A nanobody against a helical patch of a histidine kinase

A histidine, whose ring can both pack and hydrogen-bond, stands out on the surface we are looking at. The target is a histidine kinase, or possibly one domain of it, and the site is mostly helical, with small side chains, an arginine and several acids.

The target sequence is: MSAETLAAHIRSLDAGELRSVVHYDGDDYDVVFKSNRVDEEFTDAEYEEVAKHLVLKGLDDGFEQPEFARFGHLDATVRWFHGVVAVQVPLDDWSGVIVSFDRDSITDTSALVEEILAFLEDGFHDGAESDGTAEEVAEEFAAEFEDSQ

Our starting nanobody is: EVQLVESGGGVVQPGGSLRLSCAASGFTVSSNFMYWYRQAAGIERELIASILPSGHITYVKSVKGRFTISRDNSENTMYLQMNSLRAEDTGLYYCAKLIDIDPKVKYYSVDDLFYWGQGTLVTVSS

A model of the two together, with the target as the first chain:
Amino acid sequence: MSAETLAAHIRSLDAGELRSVVHYDGDDYDVVFKSNRVDEEFTDAEYEEVAKHLVLKGLDDGFEQPEFARFGHLDATVRWFHGVVAVQVPLDDWSGVIVSFDRDSITDTSALVEEILAFLEDGFHDGAESDGTAEEVAEEFAAEFEDSQ
Amino acid sequence: EVQLVESGGGVVQPGGSLRLSCAASGFTVSSNFMYWYRQAAGIERELIASILPSGHITYVKSVKGRFTISRDNSENTMYLQMNSLRAEDTGLYYCAKLIDIDPKVKYYSVDDLFYWGQGTLVTVSS
């Protein structure tokens, strides 16, 4: 699945006012979604500079640091600005997703981060299994859940 | 052609249970992002629950613990088991499938993000 699909899913959850979704892969990045509020606050050129700098911070987070190896994999970074919360999820060393929200619109940041992580585990193709395998895993999970009930 | 047909709505007393069904055609339920929404009179549709292709499930707070989303791949059908029903659960219940997003489209409204069923009415009254 794609970053556009992530943006659509996040909007459906009504968990906060989504501002933007950025997907990056190496030195390529795409602002997949911008809200009307972001469009009112920034020109396209201004927001490209915002996205570029967020991507640079995300690329730094994507590389494993030996000092943190005992903590496990870094799954997400949350940046709390006064007006914005940006959630960054590295997918691999060179790629990731950055999702931003109006800060005062979020009711449960931990739940929101977990939803983003769950979606990305399910939906992205980077280093991913074949299409058939992903569908098989989803069906097995559903069957196991029903059996445990 | 994508189609979603809800069924199973009815009149029930508070504390009762209902099971809604969403029969799908033109796509595979287990391979798509699927949702239950409801709409009370005079109010916008509100999300109730979602199930992702992986089987990850999300519930809104007001229904968590009372409602259970599930699917049956052999029937290509999604379900909503509703227990401990309350008067505020009254409304028109819709199933929805997320569209295939066209990256060339700059904006979708929330209503345009989904294929919608026609809805099934649930009335909880004493």
């Amino acid at each position: 699945m794609s970053a556009e699909t992530l943006a659509a899913h996040i909007r459906s959850l009504d968990a906060g006012e989504l501002r933007s979704v950025v997907h990056y892969d190496g030195d390529d990045y795409d602002v997949v979604f911008k809200s009307n509020r972001v469009d009112e606050e920034f020109t396209d050129a201004e927001y490209e500079e915002v996205a570029k700098h967020l991507v640079l911070k995300g690329l730094d987070d994507g590389f494993e640091q030996p000092e943190f190896a005992r903590f496990g994999h870094l799954d997400a970074t949350v940046r709390w600005f006064h007006g914005v919360v940006a959630v960054q999820v590295p997918l691999d060393d060179w790629s990731g997703v950055i999702v931003s929200f109006d800060r005062d619109s979020i009711t449960d940041t931990s739940a929101l981060v977990e939803e983003i992580l769950a979606f990305l585990e399910d939906g992205f193709h980077d280093g991913a299994e074949s299409d058939g395998t992903a569908e098989e895993v989803a069906e097995e999970f559903a069957a196991e859940f029903e059996d445990s009930q | 052609e994508v189609q979603l047909v809800e069924s199973g709505g009815g009149v029930v007393q508070p504390g009762g249970s209902l099971r809604l069904s969403c029969a799908a055609s033109g796509f595979t339920v287990s391979s798509n992002f699927m949702y239950w929404y409801r709409q009370a009179a005079g109010i916008e549709r509100e999300l109730i629950a979602s199930i992702l292709p992986s089987g990850h499930i999300t519930y809104v707070k007001s229904v968590k613990g009372r409602f259970t989303i599930s699917r049956d791949n052999s029937e290509n059908t999604m379900y909503l088991q509703m227990n401990s029903l309350r008067a505020e659960d009254t409304g028109l219940y819709y199933c929805a499938k997320l569209i295939d997003i066209d990256p060339k489209v700059k904006y979708y409204s929330v209503d345009d993000l989904f294929y919608w069923g026609q809805g099934t009415l649930v009335t909880v009254s004493s």

All structures and outcomes here are predictions, and none comes from an experiment. Numbering runs sequentially along each chain, without an antibody scheme. Each mutant is made from, and compared with, the best design so far, which we call the template. Substitutions are always in the binder.

At the start, the binder's CDR1 loop covers target His9, CDR2 meets target Glu115, Ala118 and Asp122, and CDR3 follows the target helix from Glu4 to Ser12.

We begin with histidine 56 to phenylalanine, isoleucine 101 to tyrosine and serine 109 to glutamine, which together are predicted to diminish binding. Phenylalanine cannot reproduce His56's hydrogen bond to target Glu115, and tyrosine may crowd target Glu4 and Ala8, but the mutant's placement is uncertain.

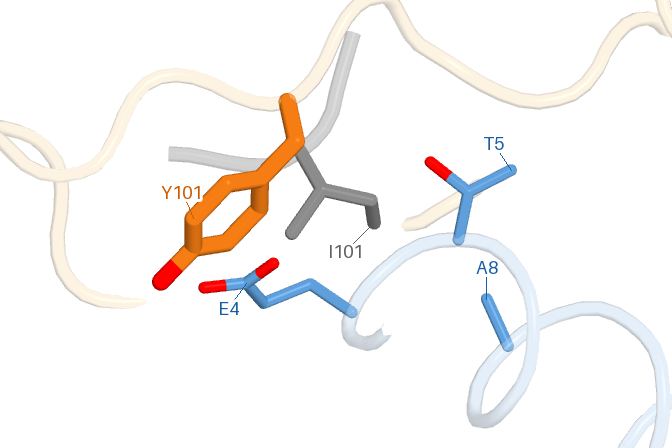
Isoleucine 101 (gray) to tyrosine (orange) is overlaid on the template's pose, beside target Glu4, Thr5 and Ala8 (blue). Here and below, any dashes link polar atoms that lie close in one sampled model; only those that persist from model to model count as bonds in the text.

Serine 31 to asparagine, leucine 52 to tryptophan and phenylalanine 114 to methionine also diminish predicted binding. No reliable pose emerges. Tryptophan may be too large where Leu52 grazes target His9, Phe119 and Asp122, or Phe114's packing against target Ser12 may be missed.

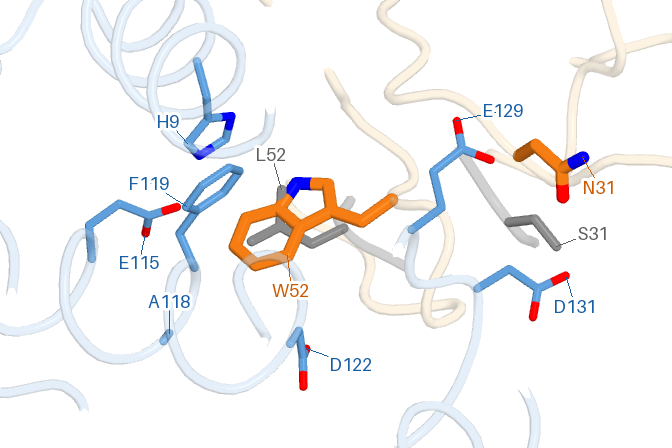
Leucine 52 to tryptophan and serine 31 to asparagine appear with target His9, Phe119 and Asp122.

Leucine 98 to glycine, alone, is predicted to diminish binding. This CDR3 leucine rests on target Ala8. Glycine removes the side chain and frees the backbone, either of which could explain why the mutant cannot be placed confidently.

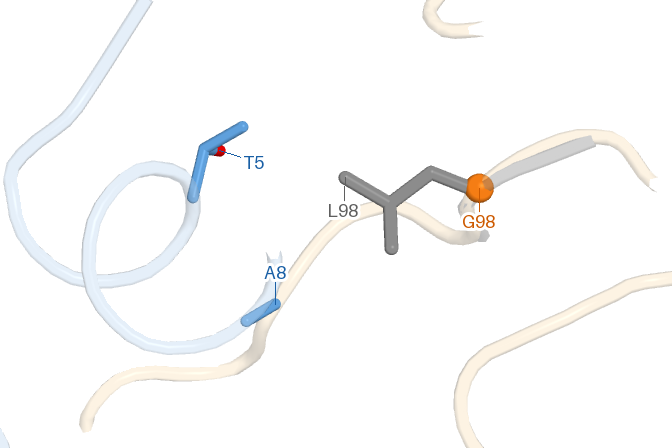
Leucine 98 to glycine is overlaid on the template's pose near target Thr5 and Ala8.

With histidine 56 to lysine, predicted binding diminishes. A positive charge might seem to suit target Glu115, yet the complex becomes uncertain. Perhaps a flexible chain cannot replace a ring that both bonds to Glu115 and lies against Ala118.

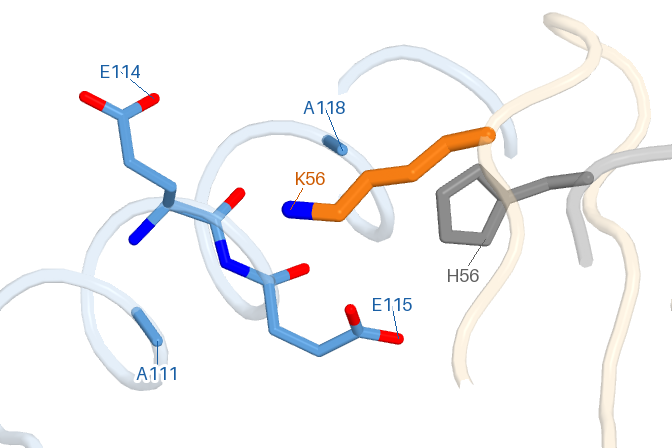
Histidine 56 to lysine is shown with target Glu115 and Ala118.

Serine 31 to aspartate with isoleucine 99 to proline is expected to diminish binding. Neither original residue touches the target consistently, and the mutant has no dependable pose, so contacts offer no explanation.

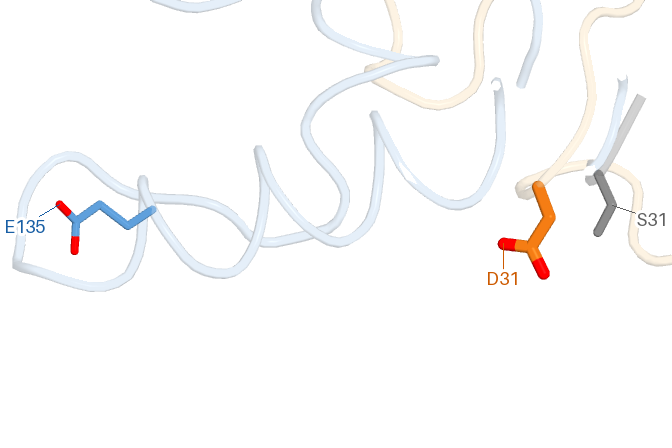
Serine 31 to aspartate appears with target Glu135.

Pairing phenylalanine 33 to tyrosine with glycine 55 to tyrosine diminishes computed binding. Phe33 nestles against target Met1, Thr5 and Phe119, where a hydroxyl may fit poorly, while replacing Gly55 could strain CDR2. Without a clear pose, both remain guesses.

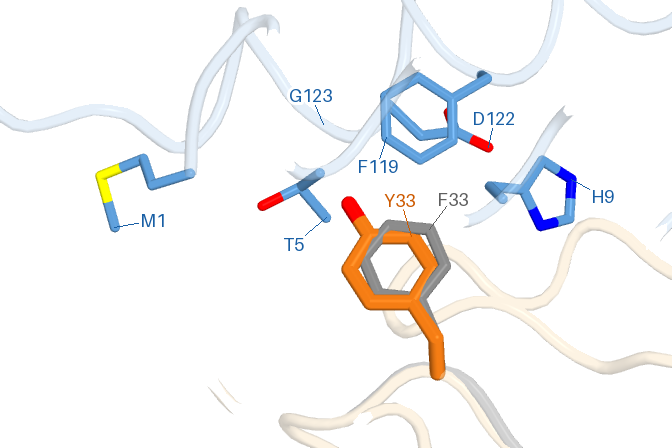
Phenylalanine 33 to tyrosine is drawn with target Met1, Thr5 and Phe119.

Tyrosine 108 to leucine with serine 109 to alanine is predicted to boost binding, and this becomes the template. Both new CDR3 residues only brush target Arg11. The pose shifts, and the backbone hydrogen bond to Arg11 passes from binder position 108 to Tyr107. That rearrangement may help, though we cannot credit either substitution alone.

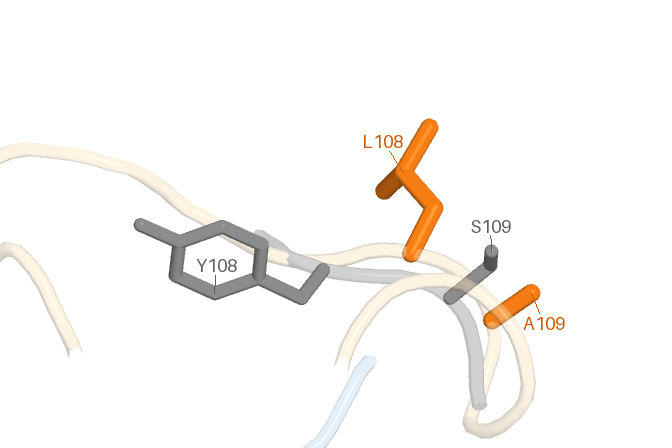
Tyrosine 108 to leucine and serine 109 to alanine are shown with the old binder overlaid on the new pose.

Isoleucine 101 to valine, leucine 108 back to tyrosine and phenylalanine 114 to histidine boost predicted binding, and all three carry forward. Val101 keeps target Glu4 but loses Ala8, and Tyr108 takes back the Arg11 bond from Tyr107. His114 preserves packing on target Ser12 and adds a hydrogen bond to it, a plausible contributor, since a polar ring suits serine.

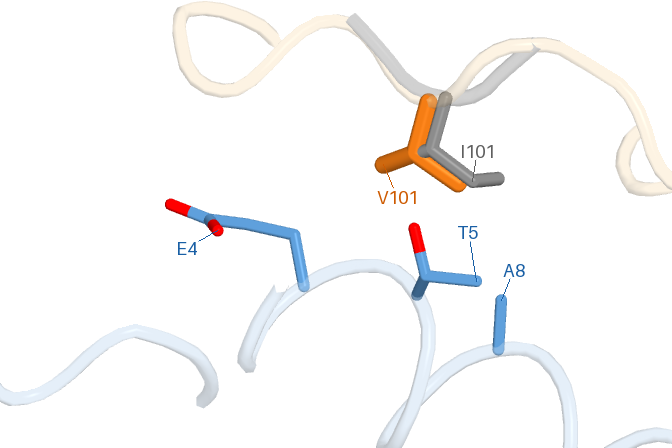
Isoleucine 101 to valine appears with target Glu4, Thr5 and Ala8.

Tyrosine 35 to glutamine with threonine 58 to glutamine is predicted to diminish binding sharply. Tyr35 bonds to target His9 and packs against it and Ser12, while Thr58 bonds to target Glu115. Glutamine is polar too, but probably has the wrong shape, and no convincing complex forms.

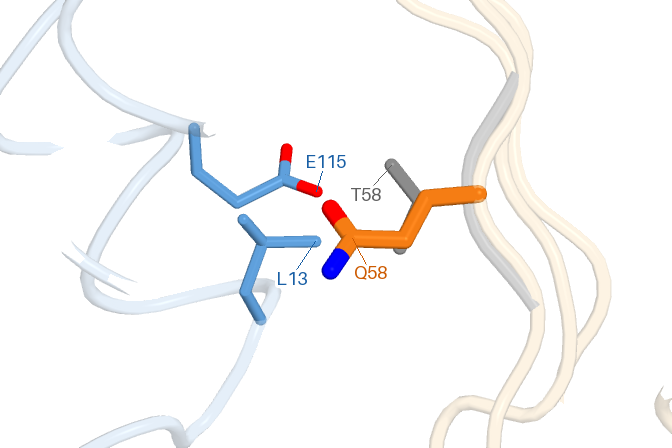
Threonine 58 to glutamine is overlaid on the template's pose near target Leu13 and Glu115.

For tyrosine 35 to asparagine with tyrosine 107 to glutamate, modelled binding diminishes greatly. The pose is unresolved, but two rings are gone, one from target His9 and one from target Asn36, and either loss could matter.

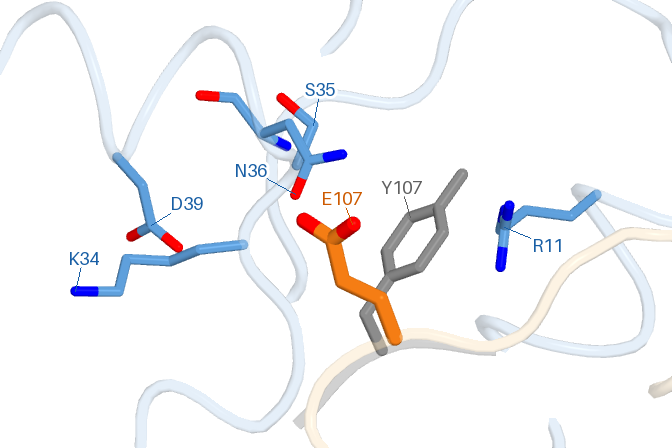
Tyrosine 107 to glutamate is overlaid on the template's pose near target Arg11, Asn36 and Asp39.

Tyrosine 35 to threonine, leucine 98 to histidine and proline 103 to tyrosine severely diminish predicted binding. The originals touch target His9, Ala8 and Glu4, respectively, and the mutant finds no settled position. Three large losses now share the removal of Tyr35, which implicates it without isolating it.

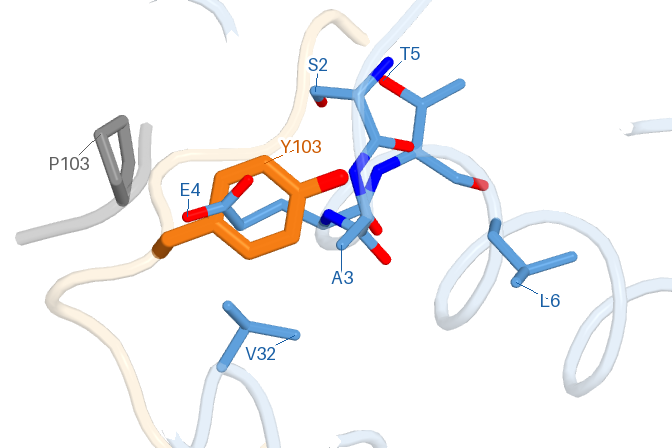
Proline 103 to tyrosine is overlaid on the template's pose near target Glu4 and Thr5.

Valine 101 to histidine with histidine 114 to leucine is expected to diminish binding markedly. Leucine's side chain cannot hydrogen-bond to target Ser12, and histidine may be too bulky against target Glu4, though we have no trustworthy pose to check.

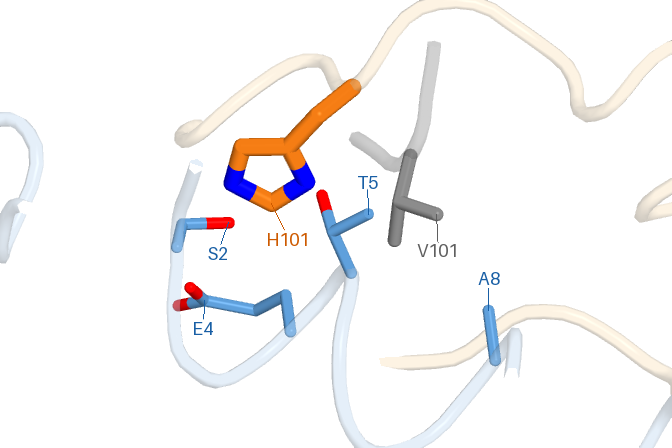
Valine 101 to histidine is overlaid on the template's pose near target Glu4 and Ala8.

Leucine 52 to threonine with histidine 56 to asparagine diminishes computed binding. Yet Thr52 gains a hydrogen bond to target Asp122, and Asn56 one to the backbone of target Ala118. These may not repay the loss of Leu52's packing on His9, since polar groups must shed water to pair up.

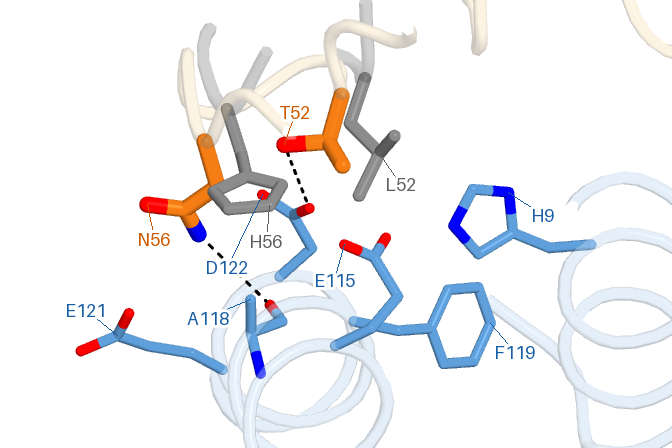
Leucine 52 to threonine and histidine 56 to asparagine appear with target His9, Ala118 and Asp122.

With serine 50 to aspartate and proline 53 to serine, binding is predicted to diminish. Ser53 bonds to target Asp122 and nearby packing rearranges, but Asp50 sits close to target Glu115. Repulsion between those two acids is a likely cost.

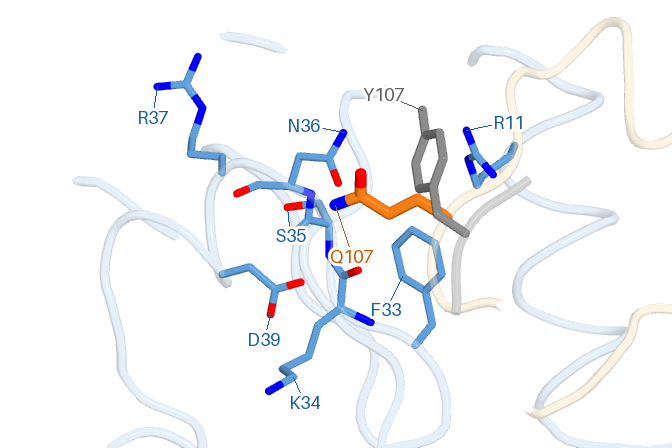
Tyrosine 107 to glutamine is overlaid on the template's pose near target Arg11, Asn36 and Asp39.



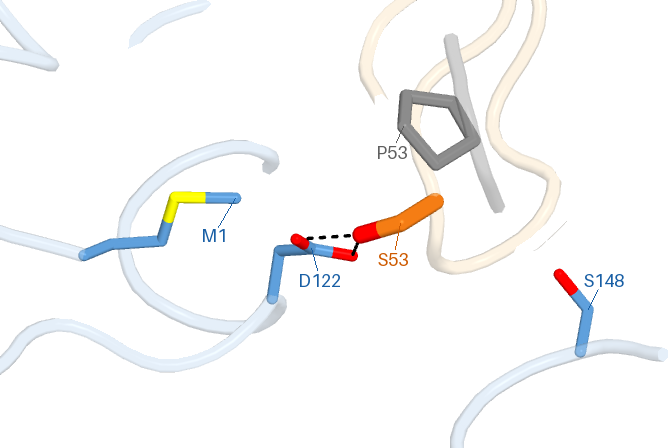
Proline 53 to serine is drawn with target Met1 and Asp122.

Just ahead of that mutant in the series comes leucine 98 to serine with tyrosine 107 to glutamine, which greatly diminishes predicted binding against the same template. It replaces the side chains resting on target Ala8 and Asn36, and leaves the pose in doubt.

Proline 103 to tyrosine with tyrosine 107 to glutamine leaves predicted binding about the same, so the template stays. Their contacts with target Glu4 and Asn36 fade, and Ser54 loses a backbone bond to target Asp122. New packing by Val101 on target Ala8, and Val105 on Glu4 and Ala8, may compensate. Since Gln107 is tolerated here, Ser98 is the likelier culprit in its earlier pairing.

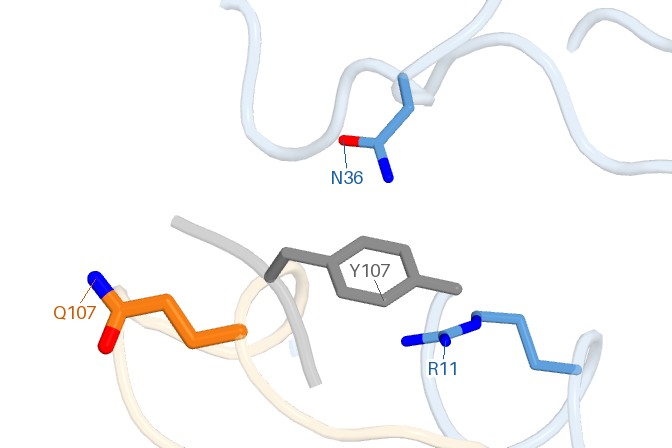
Tyrosine 107 to glutamine appears with target Arg11 and Asn36.

Histidine 56 to methionine is predicted to diminish binding steeply. Both residues lie against target Ala118, and binder Tyr107 even gains contact with the target's Phe33, so the contacts do not explain this loss.

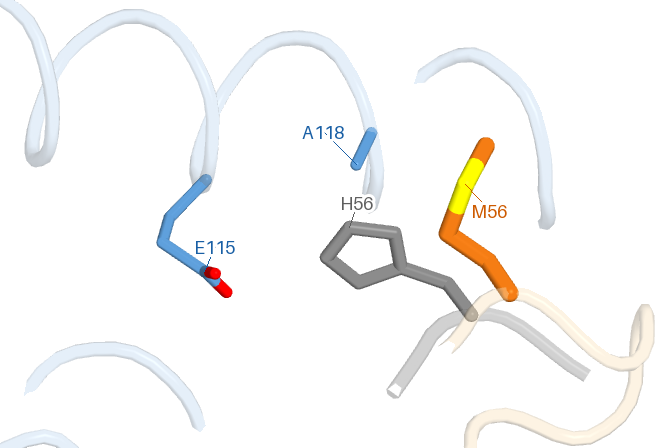
Histidine 56 to methionine is shown with target Glu115 and Ala118.

Tyrosine 108 to glutamate boosts predicted binding and is kept. Glu108 retains the backbone bond to target Arg11 and adds a hydrogen bond to target Asn36. Binder Lys106 now bonds to Asn36 too, while Tyr107's backbone and Val110 engage Arg11. The substitution seems to seat this stretch of CDR3 better against a polar surface.

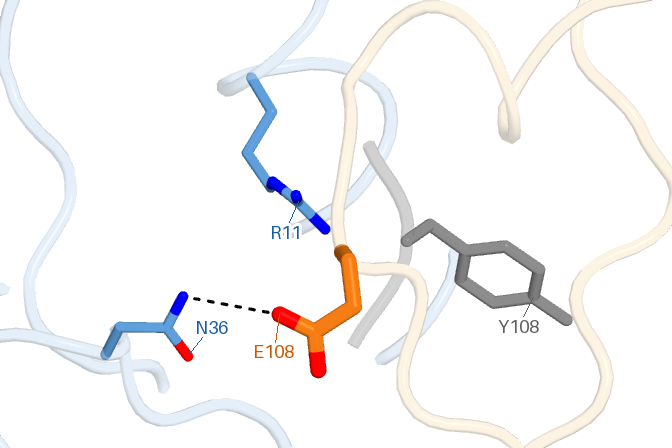
Tyrosine 108 to glutamate is drawn with target Arg11 and Asn36.

That mutant is the best design overall: EVQLVESGGGVVQPGGSLRLSCAASGFTVSSNFMYWYRQAAGIERELIASILPSGHITYVKSVKGRFTISRDNSENTMYLQMNSLRAEDTGLYYCAKLIDVDPKVKYEAVDDLHYWGQGTLVTVSS

It differs from the start by Val101, Glu108, Ala109 and His114, and is predicted to bind far better, with moderate confidence in the modelled interface.

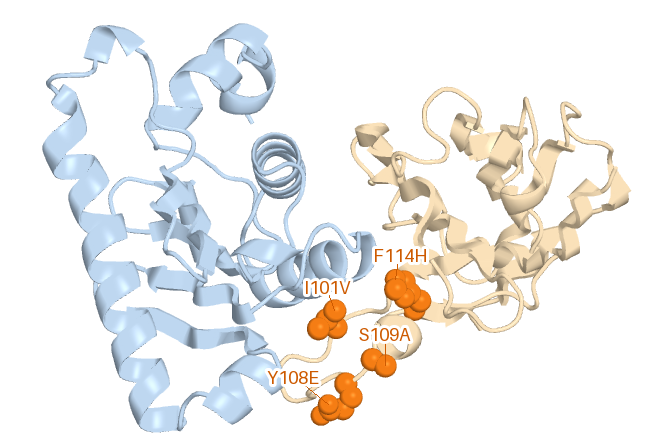
The final complex shows the target in pale blue and the binder in pale orange, with changed side chains as orange spheres.

So what does this target want? The predictions favor aromatic Phe33 and Tyr35 around target His9, supported by Leu52, and a hydrophobic Leu98 on target Ala8. They favor His56 and Thr58 facing target Glu115, and Ser54 bonding to target Asp122. With less certainty, they favor a compact residue at 101 and a polar ring at 114, beside target Ser12. Around target Arg11, they favor CDR3 backbone hydrogen bonds, with Glu108 reaching target Asn36 and Lys106 forming a salt bridge to target Asp39. They argue against replacing His56, shrinking Leu98, removing the Tyr35 ring or putting an acid beside target Glu115.